Side-chain replacements in an antibody Fv modelled against an HMA domain-containing protein

The target is an HMA domain-containing protein: MQNTLNLSVTGMHCGSCVRRVTTALEAVPGVQVQSVEVGLAHVAFDPDKATPQEIAASINRIGFQASIQ

The starting Fv, numbered sequentially along its heavy (H:) and light (L:) chains, is: VH: EVQLQQSGAELVRAGSSVKMSCKASGYTFTLFSINWVKQRPGQGLEWIGYIRPIDDITKYNEKFKGKTTLTVDKSSSTAYMQLRSLTSEDSAVYFCARYLPGTETLEFGYWGQGTTLTVSS VL: DISMTQGTSSLSARLGDRVTISCRASQDIDGELNWYQQKPDGTVSLLIYYADKLRSGVPSRFSGSGSGTDYSLTISTLEQEDIATYFCQQTESVPFTFGGGTKLEIK

Computed backbone of the complex, before any changes:
């Protein structure tokens, strides 16, 4: 059973930024990236393996600011 | 199938405003931004900006600030672009476009058919 | 702003020829480069993204290459349906800028 999560991400305005955020999200166990674009991230996640807060934290750790939508 | 259907050609007088539309279908409208691109003969393509339907946040190419207003109507899955104070330099074909999902990069995978704007003096 | 320069504005070739279209960025764009095709009726479609990745459904005769500031689109065997204008676009830095286009004609 997978849940979905939408995140608003400040500062993500370039292709390399999108790639960095995608890589960070994919490193979180139980997370599957569905899309990342300018300022938006959409993921599926296994709630037994990850929480929305952990997912947002993975983006924040690389220097962006994620907000759960 | 993801589709972006744009409104028809416009012929307008200089000094006036115009509002054109881009109706999205085949996906959940609020999950993706809508980008706008201008094409003048001999000038190639110019990125105008985007709007995020989920929260109405916009980003504009500095060149188009003050000229352009981007809005959405979530209930009809439609994005709008308004151009003000029209001059002959605004005569162009205007496209809406959406990014491909899941590619780890930014690229316009879906394009509308374009709206031709002709500004007369 | 990063400017994108395509080496020629028009190019004529014969059916079956190998065609290469060039694109140069004014600074390193780290492979953040897309190629689009615009057919004569005005329809625009994505061919190549991230310099060398082929969009699903695009014929394999299309390929992209390059790095840094210099990029190319190659059509290995030109077909009639490839009559179009080809644009490169960088997405490394806003504003996302396009090359001026290369119009491909068959002679």
């Amino acid at each position: 059973m997978q849940n979905t999560l939408n995140l608003s991400v400040t500062g993500m305005h370039c292709g390399s930024c999108v790639r960095r955020v995608t890589t960070a999200l994919e490193a979180v166990p139980g997370v599957q990236v569905q899309s990342v674009e300018v300022g938006l991230a959409h993921v599926a996640f296994d709630p037994d393996k990850a929480t929305p807060q952990e997912i947002a934290a993975s983006i924040n750790r690389i220097g962006f600011q994620a907000s759960i939508q | 199938e993801v589709q972006l259907q744009q409104s028809g050609a416009e012929l307008v007088r200089a000094g006036s405003s115009v509002k054109m539309s881009c109706k999205a279908s085949g996906y959940t409208f609020t999950l993706f931004s809508i980008n706008w691109v201008k094409q003048r003969p001999g000038q190639g393509l110019e990125w105008i900006g985007y709007i995020r339907p989920i929260d109405d946040i916009t980003k504009y190419n500095e060149k188009f600030k003050g000229k352009t207003t981007l809005t959405v109507d979530k209930s009809s899955s439609t994005a709008y672009m308004q151009l003000r104070s029209l001059t002959s330099e605004d005569s162009a074909v205007y496209f809406c476009a959406r990014y491909l999902p899941g590619t780890e990069t930014l690229e316009f995978g879906y394009w509308g058919q374009g709206t031709t704007l002709t500004v007369s003096s | 702003d990063i400017s994108m320069t395509q080496g020629t504005s028009s190019l004529s070739a014969r059916l079956g020829d190998r065609v290469t279209i060039s694109c140069r960025a004014s600074q390193d764009i780290d492979g953040e480069l897309n190629w689009y095709q615009q057919k004569p009726d005005g329809t625009v479609s994505l061919l190549i993204y991230y310099a060398d990745k082929l969009r699903s459904g695009v014929p394999s005769r299309f390929s992209g290459s390059g790095s840094g500031t210099d990029y190319s689109l190659t059509i290995s065997t030109l077909e009639q349906e490839d009559i179009a204008t080809y644009f490169c676009q960088q997405t490394e830095s806003v504003p996302f800028t396009f090359g001026g286009g290369t119009k491909l004609e068959i002679k």

The structures and changes in binding described here are a computational model's predictions, not experimental observations.

(1) The first trial combines H:Thr103Ser, L:Glu32Ile and L:Pro95Thr. Only L:Glu32 has steady contact with the target, whose residues carry no prefix: from CDR-L1 it rests against Gly15, hydrogen-bonds to the Ser16 backbone and forms a salt bridge with Arg19. The variant comes out behind the starting design in the prediction. No reliable binding arrangement emerges, so the contacts cannot show which replacement is responsible.

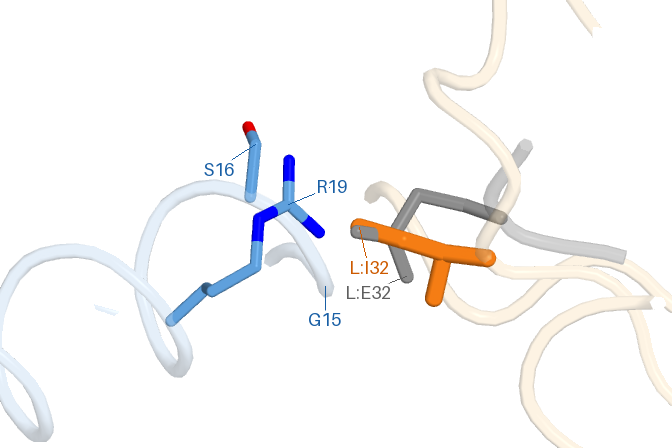
L:Glu32Ile is overlaid on the earlier design's pose near Gly15, Ser16 and Arg19, with the old side chain gray, the new one orange and target residues blue. Only one of the repeated predictions is pictured each time, with dashes for its possible hydrogen bonds; the discussion ignores those that don't recur across predictions.

(2) H:Leu31Ser and H:Tyr50Thr alter a CDR-H1 leucine lying against His42 and a CDR-H2 tyrosine lying against Val38. The prediction puts this pair behind the starting design. The variant cannot be placed with confidence, perhaps because small polar side chains cover these target residues less well.

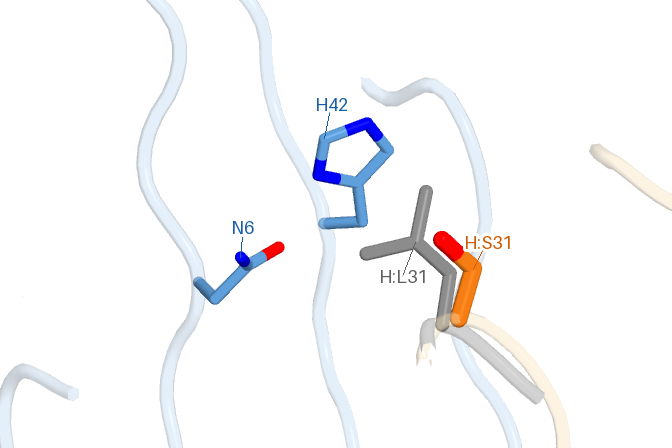
H:Leu31Ser is overlaid on the earlier pose beside Asn6 and His42.

(3) This trial makes H:Phe32Ser, H:Glu104Arg and L:Tyr50Phe. H:Phe32 grazes Ser35, Glu37 and Leu40; H:Glu104, in CDR-H3, touches Thr22 near the similarly charged Glu26; and L:Tyr50, in CDR-L2, both packs against and hydrogen-bonds to Arg19. The result comes out about level in the prediction and is not kept. H:Ser32 hydrogen-bonds to Glu37 and H:Arg104 forms a salt bridge with Glu26, but L:Phe50 lacks the bond to Arg19 and H:Leu106 loses packing with Gly15 and Val38. Gains and losses may cancel.

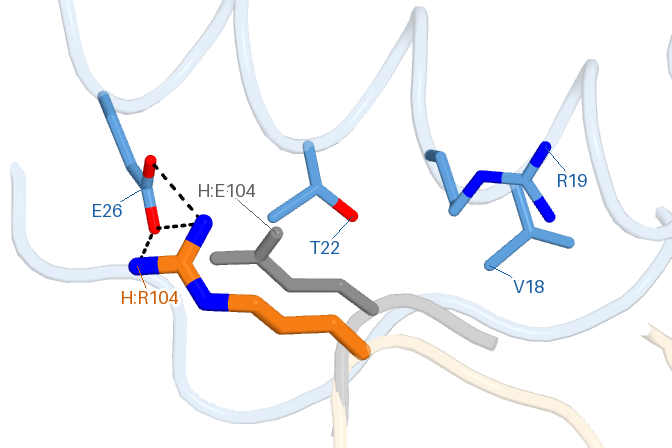
H:Glu104Arg is shown with Val18, Arg19, Thr22 and Glu26.

(4) H:Leu31Val shortens the side chain on His42, while H:Tyr99Lys replaces a CDR-H3 ring that rests on Glu37. Predicted binding is about unchanged, and the starting design remains the running best. Both new residues keep their partners, while hydrogen bonds elsewhere are exchanged. The lysine forms no salt bridge with Glu37, which may explain why its charge brings no evident advantage.

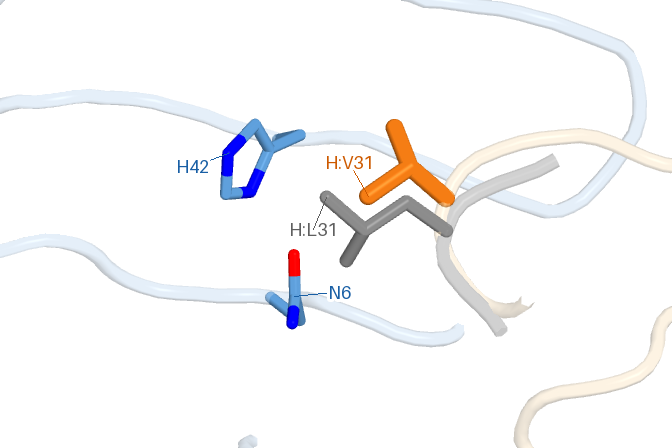
H:Leu31Val appears with Asn6 and His42.

(5) H:Glu104Phe removes the acid near Thr22 and Glu26, and L:Thr91Leu changes a CDR-L3 residue whose backbone bonds to that of Gly15. Together they come out behind in the prediction. The modelled complex is too uncertain to read, although either larger hydrophobic side chain might fit poorly beside the target's helix.

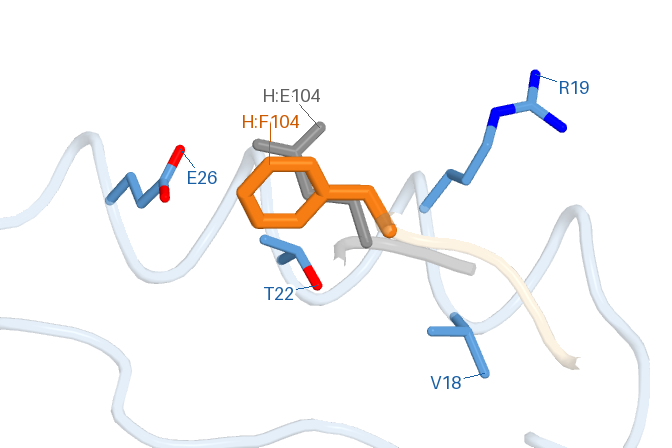
H:Glu104Phe is drawn beside Val18, Arg19, Thr22 and Glu26.

(6) H:Tyr50Trp and L:Phe96Leu change the aromatic residues that meet Val38 from CDR-H2 and CDR-L3. In the prediction, the variant falls behind the starting design. It has no dependable pose; enlarging one ring while removing the other may spoil the fit around this loop valine.

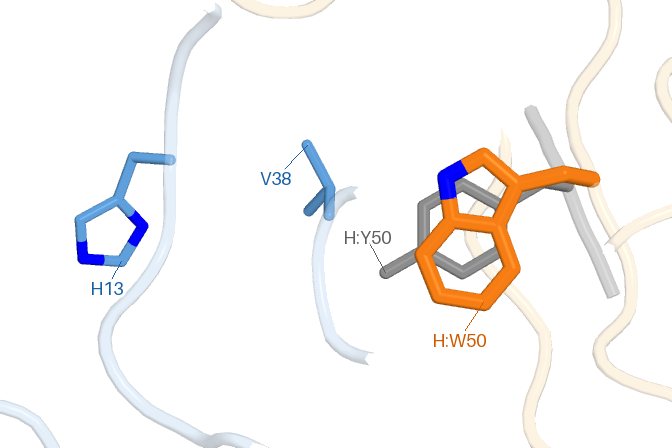
H:Tyr50Trp is shown with His13 and Val38.

(7) H:Leu100Gly, at a CDR-H3 position without steady target contact, accompanies L:Glu32Ile, which removes the acid engaging Gly15, Ser16 and Arg19. The pair comes out ahead in the prediction and becomes the running best. L:Ile32 lies against Gly15 and Ser16, and the Fv shifts. H:Leu31 reaches Gln34 and bonds through its backbone to Ser35, H:Arg52 trades bonds to Ser8 and Gly39 for the Val38 backbone, and H:Tyr50 loosens from Val38. Glycine may give CDR-H3 room to settle differently. Since L:Glu32Ile also occurs in trial 1, its value appears to depend on the accompanying replacements.

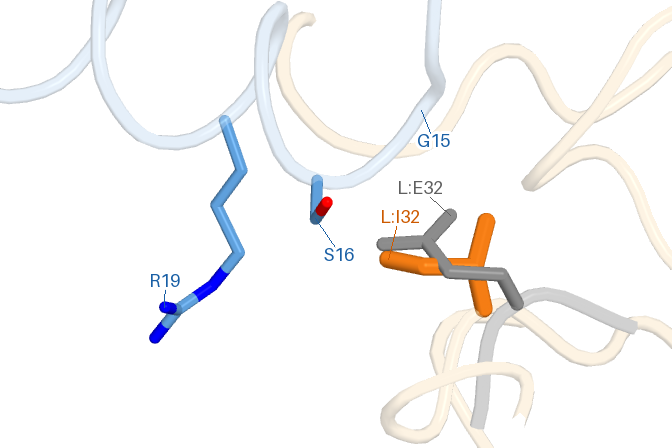
L:Glu32Ile is drawn with Gly15, Ser16 and Arg19.

(8) L:Tyr50Asp removes the ring on Arg19, and L:Glu92Gln neutralizes a CDR-L3 residue that touches Cys14 and hydrogen-bonds to Gly15 and Ser16. The prediction places the variant far behind the running best. Without a trustworthy pose, the reason is conjectural. An acid suits the exposed backbone amides at the start of a helix, where Gly15 and Ser16 sit, so glutamine may serve less well; aspartate may also be too short to cover Arg19.

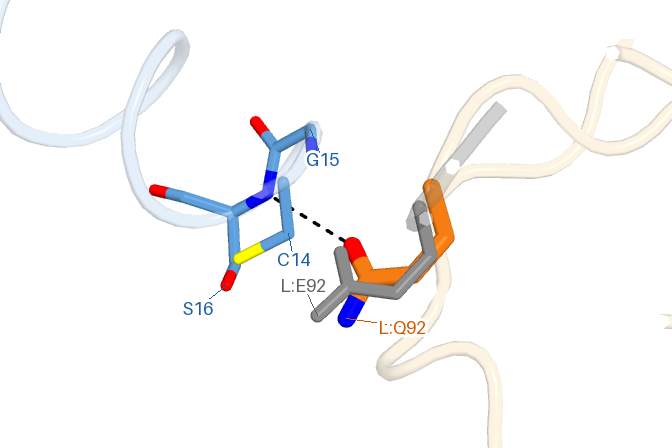
L:Glu92Gln appears beside Cys14, Gly15 and Ser16.

(9) H:Phe32Leu, H:Tyr99Gly and L:Tyr50Phe change rings that contact Ser35, Glu37 and Arg19, respectively. This design comes out far behind in the prediction, and its position on the target is unresolved. Because L:Tyr50Phe is also part of the level result in trial 3, the loss of heavy-chain bulk against the target's strand is the likelier cause.

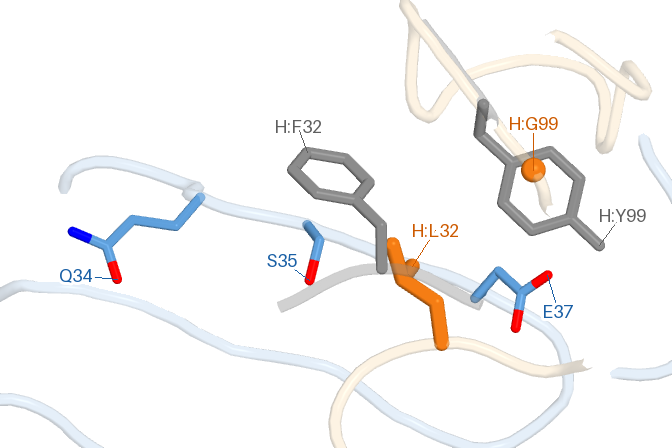
H:Phe32Leu and H:Tyr99Gly are shown with Gln34, Ser35 and Glu37.

(10) The replacements here are H:Arg52Trp, L:Ile32Phe and L:Tyr50Gln. H:Arg52, in CDR-H2, bonds to the Val38 backbone and touches Leu40, L:Ile32 covers Gly15 and Ser16, and L:Tyr50 engages Arg19. Predicted binding drops far behind that of the running best. No convincing complex results; bulky rings may crowd these close approaches to the backbone, though the effects cannot be separated.

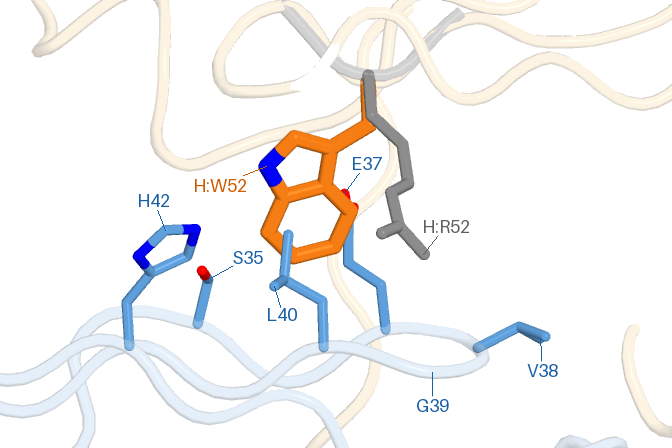
H:Arg52Trp is overlaid on the earlier pose among Ser35, Glu37, Val38, Gly39, Leu40 and His42.

(11) H:Tyr50Arg changes a residue now only brushing Val38, and H:Leu106His changes a CDR-H3 leucine set against Val18 and Glu37. The two come out far behind in the prediction. Their new contacts are uncertain, but charged or polar groups plausibly suit these valines poorly.

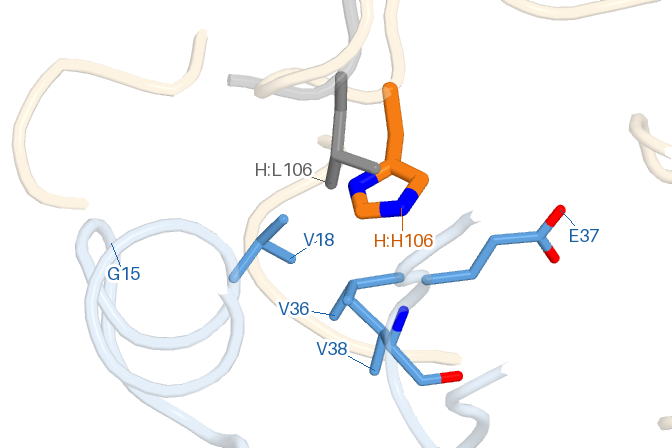
H:Leu106His is drawn with Gly15, Val18, Val36, Glu37 and Val38.

(12) H:Glu104His removes what is now a salt bridge with Arg19, while H:Leu106Asn replaces the leucine on Val18 and Glu37. The variant ends up behind in the prediction. H:His104 only skims Thr22 and Val36, and H:Asn106 scarcely reaches Gly15. As in trial 11, lost hydrophobic packing may matter, here alongside the missing salt bridge.

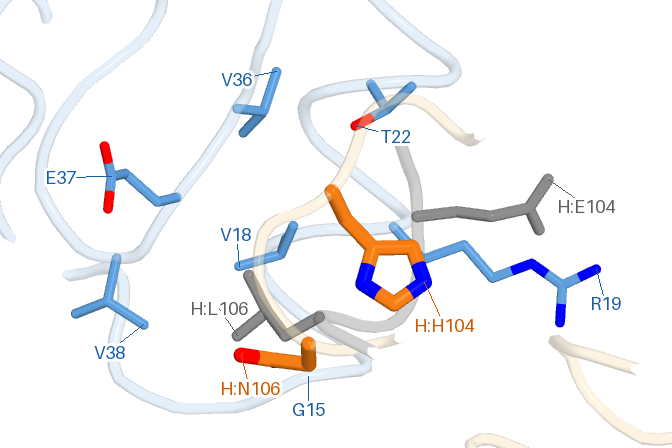
H:Leu106Asn and H:Glu104His appear with Gly15, Val18, Arg19, Thr22, Val36, Glu37 and Val38.

(13) H:Thr30Ser, H:Phe32Thr and H:Arg52Phe affect, in turn, a faint contact with His42, packing against Ser35, and contacts with the Val38 backbone and Leu40. The prediction leaves this combination far behind. The pose is unreliable, but phenylalanine cannot supply arginine's hydrogen bond, and threonine probably covers less of the strand than the ring it replaces.

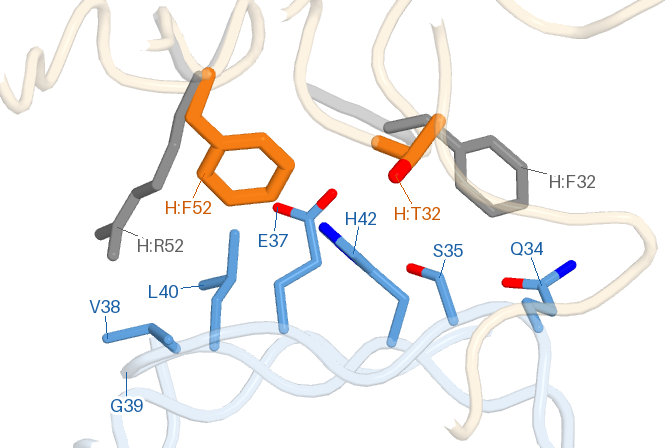
H:Arg52Phe and H:Phe32Thr are overlaid on the earlier pose near Gln34, Ser35, Glu37, Val38, Gly39, Leu40 and His42.

(14) H:Thr103Ser trims a CDR-H3 residue that now touches Val33 and bonds through its backbone to Thr22, and L:Val94Thr alters a CDR-L3 residue now without a steady partner. This design comes out ahead in the prediction, and both replacements are carried forward. H:Ser103 keeps the Thr22 bond, fits against Thr22, Ser35 and Val36, and hydrogen-bonds to the Val36 backbone, whereas L:Thr94 gains no lasting contact. Losing a methyl group may let the loop approach the strand, although neither replacement is tested alone. In trial 1, position 103 starts without steady contact and may lack that opportunity.

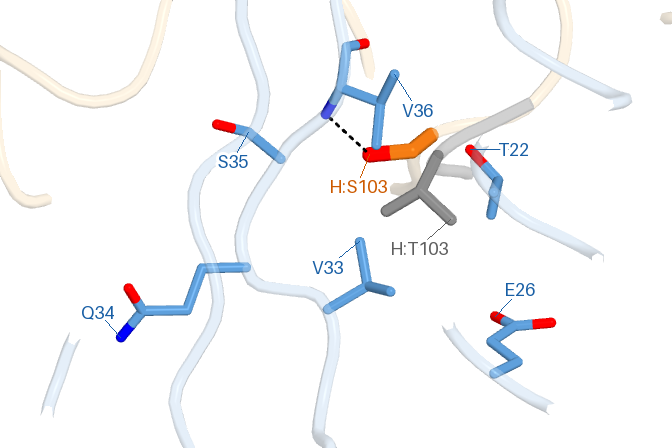
H:Thr103Ser is shown with Thr22, Glu26, Val33, Gln34, Ser35 and Val36.

(15) H:Asp56Gly, H:Glu104Lys and H:Glu107Ile remove three acids, of which only H:Glu104, paired with Arg19, steadily contacts the target. The variant moves ahead in the prediction and becomes the running best. H:Lys104 only just reaches Glu26, and the other two still have no steady partner. H:Ser103 exchanges Thr22 and Ser35 for Gln34 and the Val33 backbone, while H:Thr105 gains a bond to the Val36 backbone. Reduced negative charge near Glu26 and Glu37, or better seating along the strand, could explain the gain; the Arg19 salt bridge seems dispensable here.

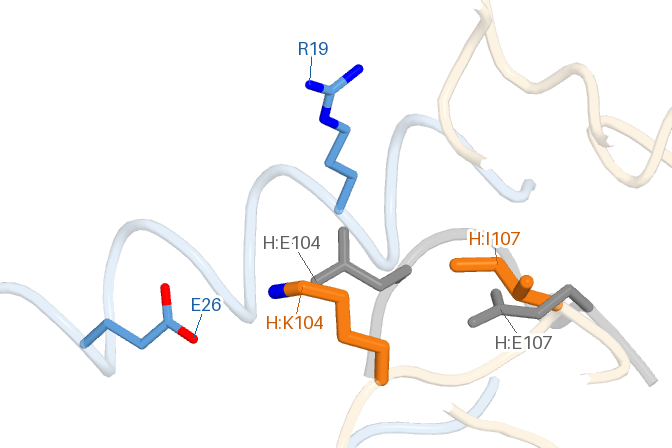
H:Glu104Lys and H:Glu107Ile are drawn with Arg19 and Glu26.

(16) This trial introduces H:Ser33Thr, H:Thr105Ser and L:Tyr50Ser. H:Ser33 bonds to Glu37 through both backbone and side chain, H:Thr105 bonds to Val36 and lies against it and Glu37, and L:Tyr50 rests on Arg19. The design comes out far behind in the prediction. H:Thr33 loses the backbone bond, H:Ser105 keeps its bond but not its packing, and L:Ser50 has no steady contact. These losses apparently outweigh gains elsewhere, including a salt bridge between L:Asp30 and Arg19.

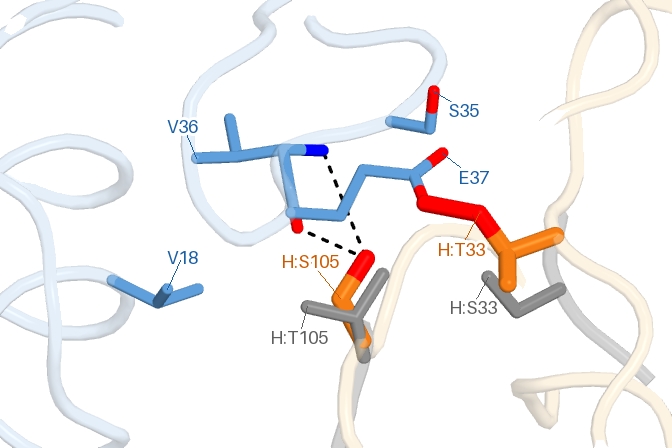
H:Thr105Ser and H:Ser33Thr appear with Val18, Ser35, Val36 and Glu37.

(17) H:Phe32Tyr adds a hydroxyl to the ring on Ser35, and L:Tyr50Phe removes one from the ring on Arg19. The prediction puts the pair behind the running best. Both rings keep their packing, and H:Tyr32 and H:Tyr99 gain bonds to the backbones of Gln34 and Val36, respectively. However, H:Ser103 and H:Thr105 lose their bonds to the strand, suggesting that the new arrangement displaces a more favorable one.

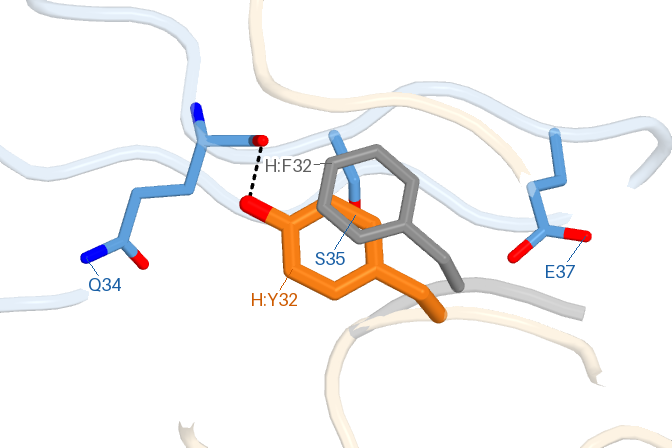
H:Phe32Tyr is shown with Gln34, Ser35 and Glu37.

The best design overall is that of trial 15: VH: EVQLQQSGAELVRAGSSVKMSCKASGYTFTLFSINWVKQRPGQGLEWIGYIRPIDGITKYNEKFKGKTTLTVDKSSSTAYMQLRSLTSEDSAVYFCARYGPGSKTLIFGYWGQGTTLTVSS VL: DISMTQGTSSLSARLGDRVTISCRASQDIDGILNWYQQKPDGTVSLLIYYADKLRSGVPSRFSGSGSGTDYSLTISTLEQEDIATYFCQQTESTPFTFGGGTKLEIK

It carries H:Asp56Gly, H:Leu100Gly, H:Thr103Ser, H:Glu104Lys, H:Glu107Ile, L:Glu32Ile and L:Val94Thr. It comes out far ahead of the starting design in the prediction, with moderate confidence in the modelled interface.

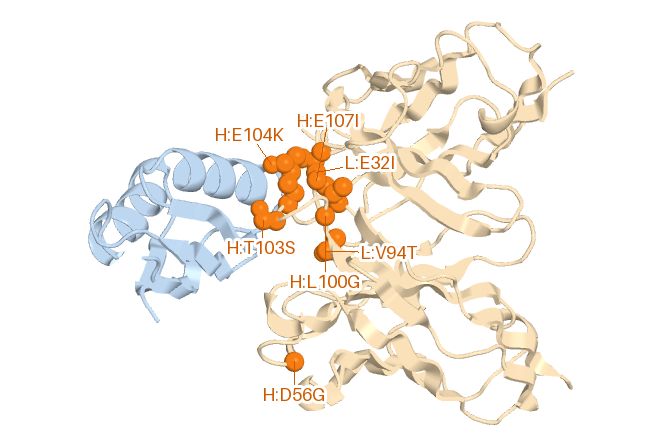
The whole final complex is shown with the target pale blue, the binder pale orange and the side chains that differ from the start as orange spheres.

The predictions favor a binder that engages both the strand from Val33 to Glu37 and the start of the target's helix. Along the strand and the adjoining Val38, they favor hydrogen bonds from small hydroxyl residues (H:Ser33, H:Ser103 and H:Thr105) and from the long H:Arg52, supported by aliphatic or aromatic packing from H:Leu31, H:Phe32 and H:Tyr99. At the helix, they favor the acid L:Glu92 beside Gly15 and Ser16, the aliphatic L:Ile32 over the same turn, the hydrophobic H:Leu106 on Val18 and the ring of L:Tyr50 on Arg19. Glycine at H:100 and a less acidic heavy chain also accompany predicted gains.

The predictions argue against polar residues at H:106, aromatic residues at H:52, nonaromatic residues at L:50, and extra hydrogen bonds that unseat CDR-H3. Because every trial changes several residues, each of these preferences is an inference from combinations.